Designing a nanobody against a DUF6624 domain-containing protein

The target is a DUF6624 domain-containing protein from Fulvivirga.

Target sequence: MNRYFFLVLILFFACSNNIETSQLQGGDQNGLNIIAYTVDCDQVRFYLEEALRVDQGVRNGEIDMSMEEVDAANQALFYSIMQCCGADKIVGAGDQATRAAFFITQHAPLEFQLEYVNLFKEWSKEGIISPSTFVLMVDRIRLRQGKTQLYGSQISTDESGVSKLSPIDDLDKVRARRDSLFMEPLEDYVARFGVTLE

Starting nanobody, numbered sequentially along the chain: QVQLQESGGGLVQAGGSLRLSCAASGSNFSIFSAGWYRQAPGKEREFVAAIDSGGSASYADSVKGRFTISRDNAKNTVYLQMNSLKPEDTAVYYCAVIRAEEPDLEYWGQGTQVTVSS

All structures here are computed models, and the binding outcomes are predictions drawn from them, not measurements.

The first candidate applies S53E+P103M+D104W to the starting nanobody and ranks far worse. In the starting CDR3 loop, P103 rests against target L136 and F193 and D104 against target F103, while S53 in CDR2 only grazes the target. The altered binder cannot be placed reliably, so there are no new contacts to examine. Losing the rigid proline while adding a bulky tryptophan may distort the loop.

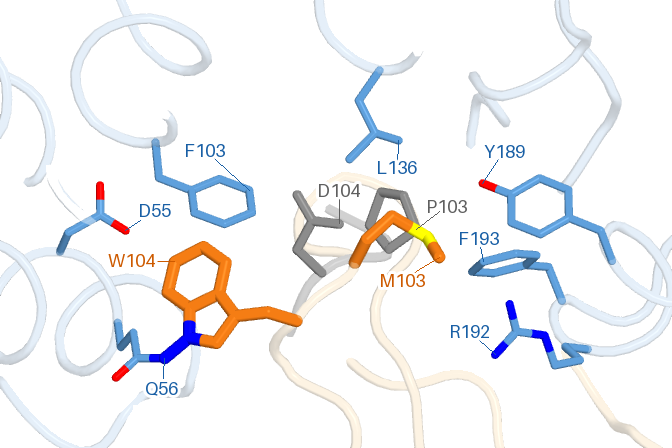
Binder replacements D104W and P103M near target F103, L136 and F193, with old side chains in gray, new ones in orange and target residues in blue. Here and below, any dashes link polar atoms that lie close in one sampled model; the text goes by what most predictions agree on, which may be fewer bonds.

E101Y+E102W+P103Y, also made from the starting design, underperforms it in silico by a wide margin. Binder E102 originally hydrogen-bonds to target H107, and E101 has a backbone hydrogen bond to target R140. The aromatics find other partners: Y101 meets target S156, W102 target R59, and Y103 target R59 and M67. CDR2 also loses its hydrogen bonds to target G161 and S163, suggesting that the rings cannot fit without disturbing the wider interface.

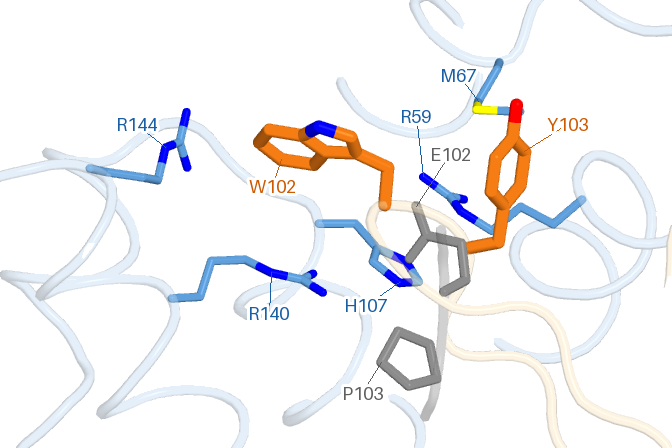
E102W and P103Y near target R59, M67 and H107, with the old binder superimposed on the new pose.

With E102D alone, predicted affinity is much higher. Aspartate keeps the negative charge and the hydrogen bond to target H107, but is shorter by a methylene group and also lies against target F103. Nearby, binder I98 gains contact with target R192, binder L105 reaches target F103, and binder R99 hydrogen-bonds to target N60. The shorter side chain probably lets the whole loop settle closer. This candidate becomes the current lead.

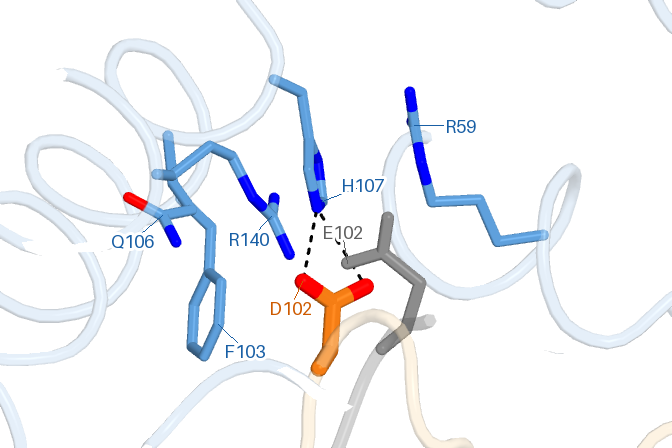
E102D among target R59, F103, H107 and R140.

D102T+D104Y+Y107Q ranks far worse than the current lead. In the lead, binder D102 hydrogen-bonds to target H107, D104 to target T133, and Y107 to target N60. None of the new residues holds a stable contact, the binder shifts, and its N28 and R99 lose their bonds to target N60. CDR3 seems to have lost its polar anchoring, though the blame cannot be divided among the replacements.

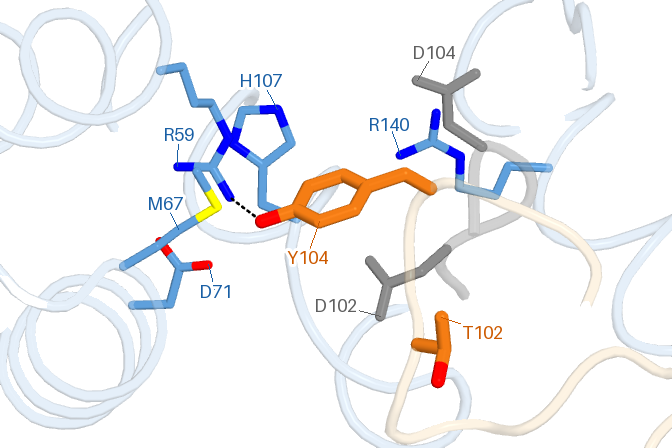
D104Y and D102T near target R59, H107 and R140, with the old binder overlaid on the new pose.

I31L+S53G+L105I is predicted to be advantageous. Binder G53 forms a backbone-to-backbone hydrogen bond with target G161, where serine merely made contact, perhaps because glycine allows a wider range of backbone angles. Binder residue 31 leaves target N60 and only skims target T157 and D158, while its CDR1 neighbors S27 and N28 gain bonds to the backbone of target G61 and R59. Binder I105 touches target Q56 and F103 as leucine did. The contributions are not separable, and all three replacements pass into the current lead.

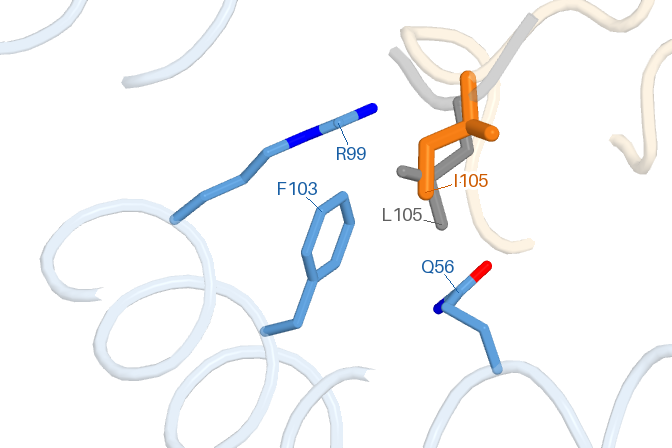
L105I beside target Q56, R99 and F103.

Predicted affinity is much lower for S30F+D102G+Y107L. Glycine has no side chain to maintain the hydrogen bonds that D102 makes with target Q56 and H107, or its contact with target F103. Binder L107 still touches target N60 but lacks tyrosine's hydroxyl and loses the hydrogen bond. Binder residue 30 is peripheral in either form, so the CDR3 losses are the likelier cause.

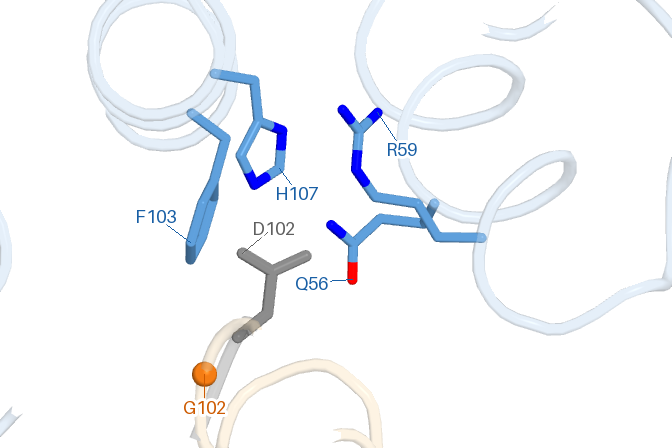
D102G with target Q56, R59, F103 and H107.

The candidate S33A+A100V+I105L ranks worse. Alanine at binder position 33 stays against target F193 but cannot make serine's hydrogen bond to the backbone of target R192. The branched V100 keeps target I155 and trades target F193 for T157, while L105 has the same partners as isoleucine. A poorer fit around target R192 and F193 is a plausible explanation.

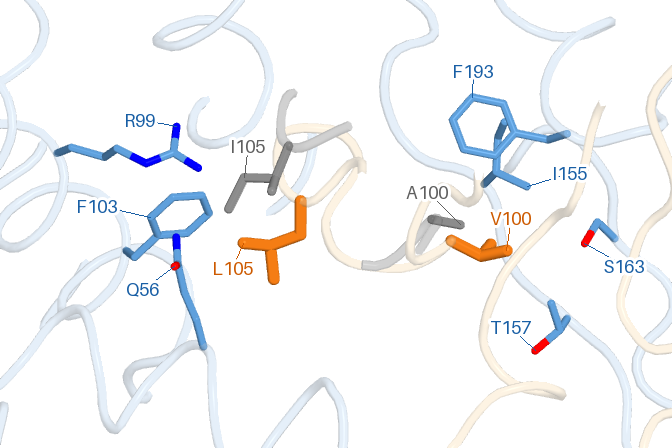
I105L and A100V with target Q56, F103, I155, T157 and F193.

On its own, D104G is predicted to be damaging. The aspartate hydrogen-bonds to target T133 and leans on target L136, whereas glycine only brushes target R99 and F103. The binder's own R99 also loses its bonds to target Q56 and N60. This suggests that D104 both grips the target and helps hold CDR3 in shape.

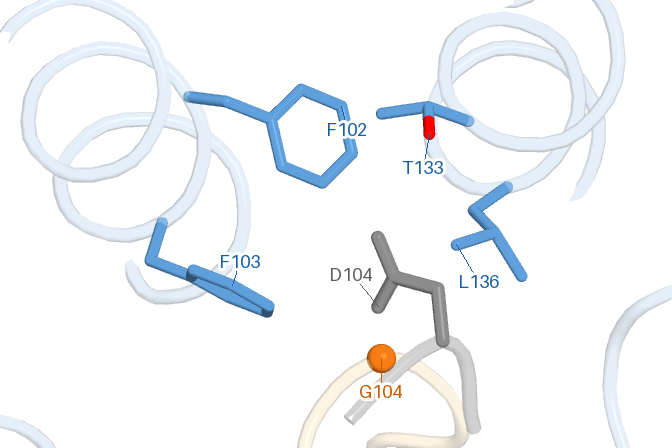
D104G near target F102, F103, T133 and L136.

I105K is predicted to be tolerated, ranking about level with the current lead, which keeps isoleucine. Lysine gives up close packing against target Q56 and F103 for a glancing contact. Meanwhile binder D104 gains a backbone hydrogen bond to target R99, and binder Y107 a hydrogen bond to target Q56. Either these compensate, or the packing at position 105 contributes little.

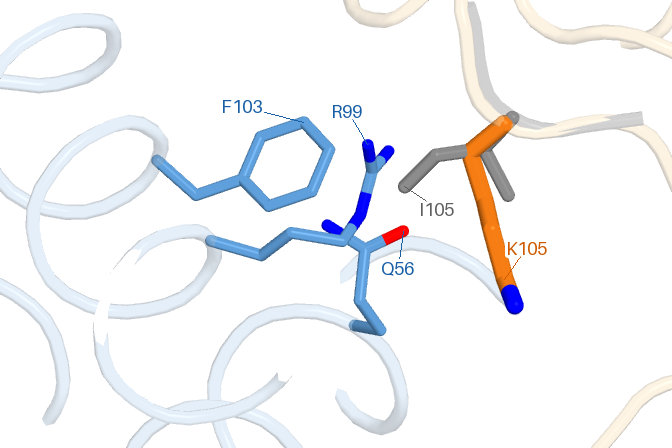
I105K alongside target Q56, R99 and F103.

N28Y+G53L+E101N underperforms heavily in silico. Binder Y28 spreads over target N60, G61 and E62 but forfeits asparagine's hydrogen bond to the backbone of target R59. L53 touches target G161 without glycine's backbone bond, and the neutral N101 retains the backbone bond to target R140 but loses the salt bridge to target R59. Added bulk apparently does not repay the loss of these polar interactions, although no replacement is tested separately.

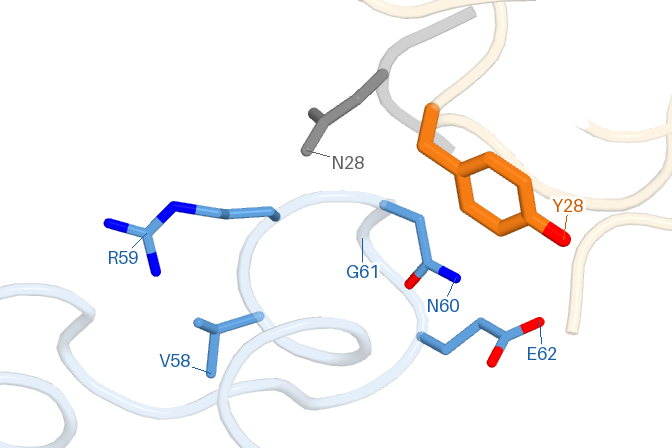
N28Y beside target residues V58 through E62.

For S30D+A50V+I105F, predicted affinity is lower. Binder F105 extends the packing at its position to target L52 and R99, while D30 holds no lasting contact. V50 sits only loosely by target R192, where alanine fitted closely, and binder S33, Y37 and F47 lose interactions with target R192 or A191. The larger residues may push the binder away from this helix, outweighing what the phenylalanine adds.

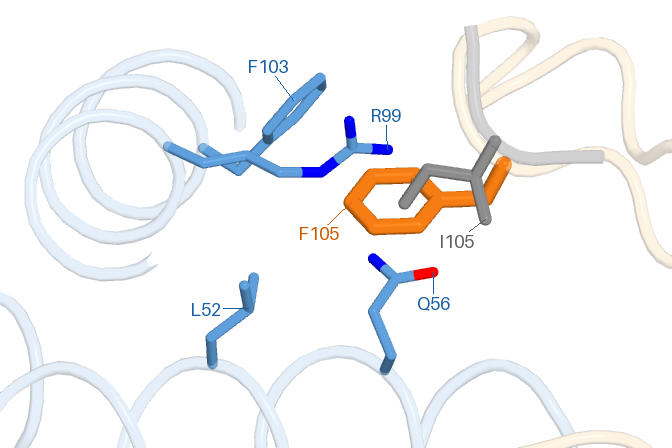
I105F among target L52, Q56, R99 and F103.

The binder replacement R99K ranks far worse. Arginine hydrogen-bonds to target Q56 and N60 and lies along target R59 despite their shared positive charge. Lysine keeps the charge but bonds only to the backbone of target R59. What matters here appears to be the flat guanidinium group, which can stack and donate hydrogen bonds across a wider span than lysine's amine.

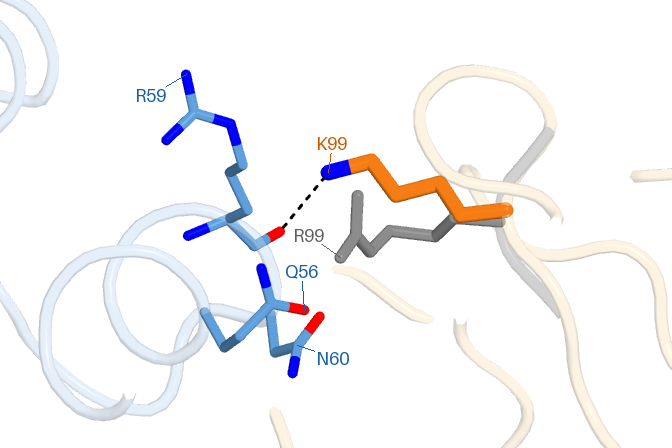
Binder R99K with target Q56, R59 and N60.

I105V leaves predicted affinity essentially unchanged and is not carried forward. The smaller valine still meets target F103 but no longer reaches target Q56. Together with the lysine result, this implies that packing against Q56 from this position is dispensable.

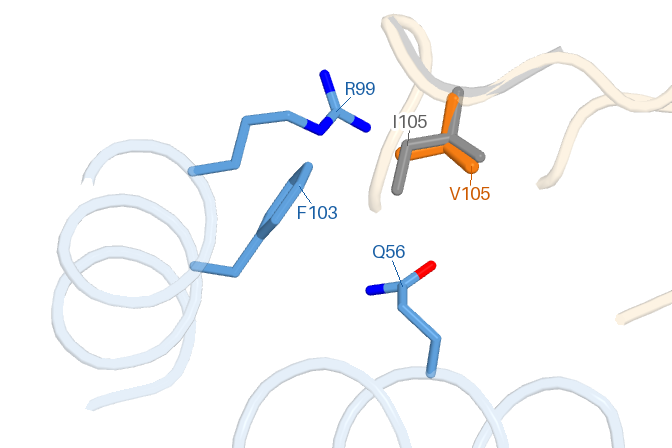
I105V next to target Q56, R99 and F103.

P103M by itself is predicted to be severely damaging. Proline nestles against target L136, Y189 and F193, a largely hydrophobic patch. Methionine, though also nonpolar, leaves that patch and makes only faint contact with target Q56, F103 and H107, and binder R99 loses its bond to target Q56. Proline's ring probably supplies both a compact fit and the right bend in the loop, consistent with the poor ranking of the earlier candidates carrying methionine or tyrosine here.

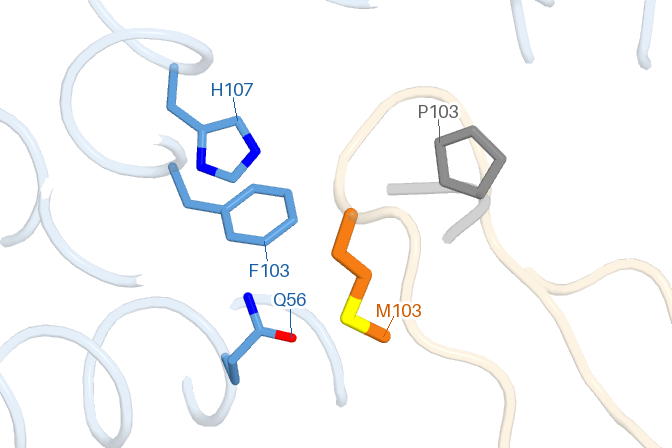
P103M near target Q56, F103 and H107, with the old binder superimposed on the new pose.

S27G+D102N+Y107L ranks far below the current lead. Binder G27 loses the hydrogen bond to the backbone of target G61, and L107 disengages from target N60. N102 is close to aspartate in shape but uncharged, and it no longer bonds to target Q56 or H107. That fits a preference for a carboxylate at 102, even with target D55 nearby, but the other replacements may share the responsibility.

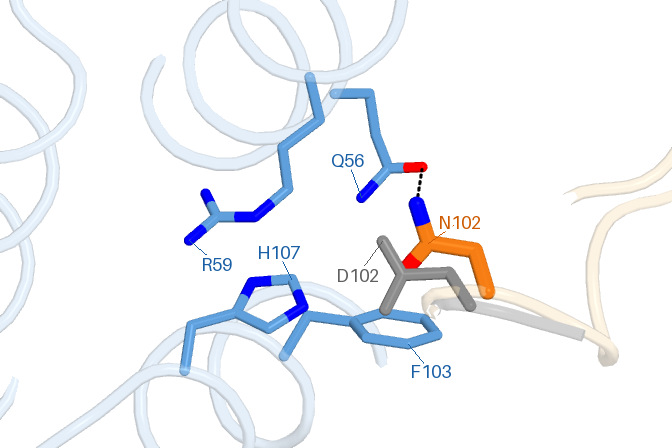
D102N amid target Q56, R59, F103 and H107.

With I98Y, the binder underperforms in silico. Tyrosine preserves isoleucine's contacts with target R192 and F193 and adds a hydrogen bond to the R192 backbone, while binder S33 loses its own bond to that backbone. This looks like an even exchange, so the contacts do not clearly explain the decline.

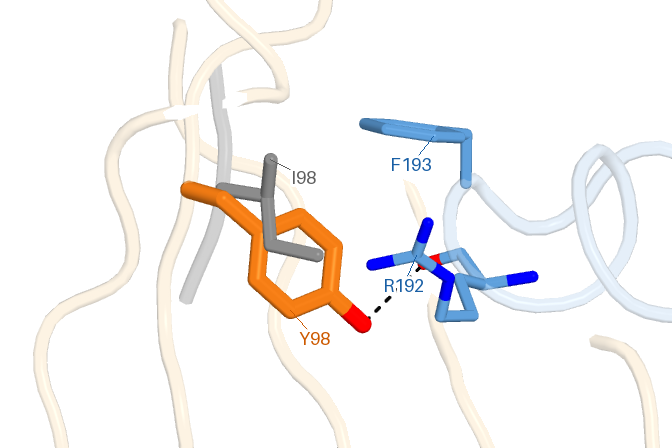
I98Y beside target R192 and F193.

The best design overall carries I31L+S53G+E102D+L105I. It ranks far better than the starting nanobody, and its interface is predicted with confidence.

Final sequence: QVQLQESGGGLVQAGGSLRLSCAASGSNFSLFSAGWYRQAPGKEREFVAAIDGGGSASYADSVKGRFTISRDNAKNTVYLQMNSLKPEDTAVYYCAVIRAEDPDIEYWGQGTQVTVSS

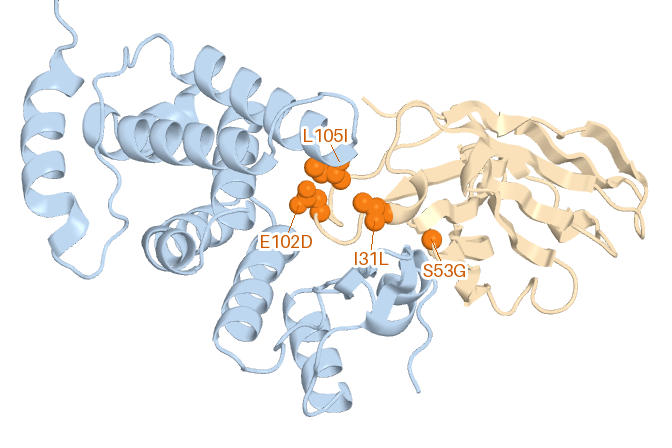
The final complex, with the target in pale blue, the binder in pale orange and side chains that differ from the start as orange spheres.

Against this target, the predictions favor a closely fitted CDR3. The clearest evidence, from single replacements, supports arginine at binder position 99 for target Q56 and N60, a short aspartate at 102 for target H107 and Q56, proline at 103 for target L136, Y189 and F193, and aspartate at 104 for target T133. Isoleucine is preferred to tyrosine at binder position 98, against target R192 and F193.

Combined replacements give less direct support for small binder residues at S33, A50, G53 and A100, for the E101 salt bridge to target R59, and for hydrogen bonds from binder S27, N28 and Y107 to the target stretch from R59 to G61. Binder Y37, F47 and E106 surround target R192 in the model but remain untested. Binder position 105 is more forgiving, accepting isoleucine, valine or lysine about equally. The predictions argue against crowding CDR3 with aromatics, stripping its aspartates down to glycine, or assuming that side chains of the same charge are interchangeable.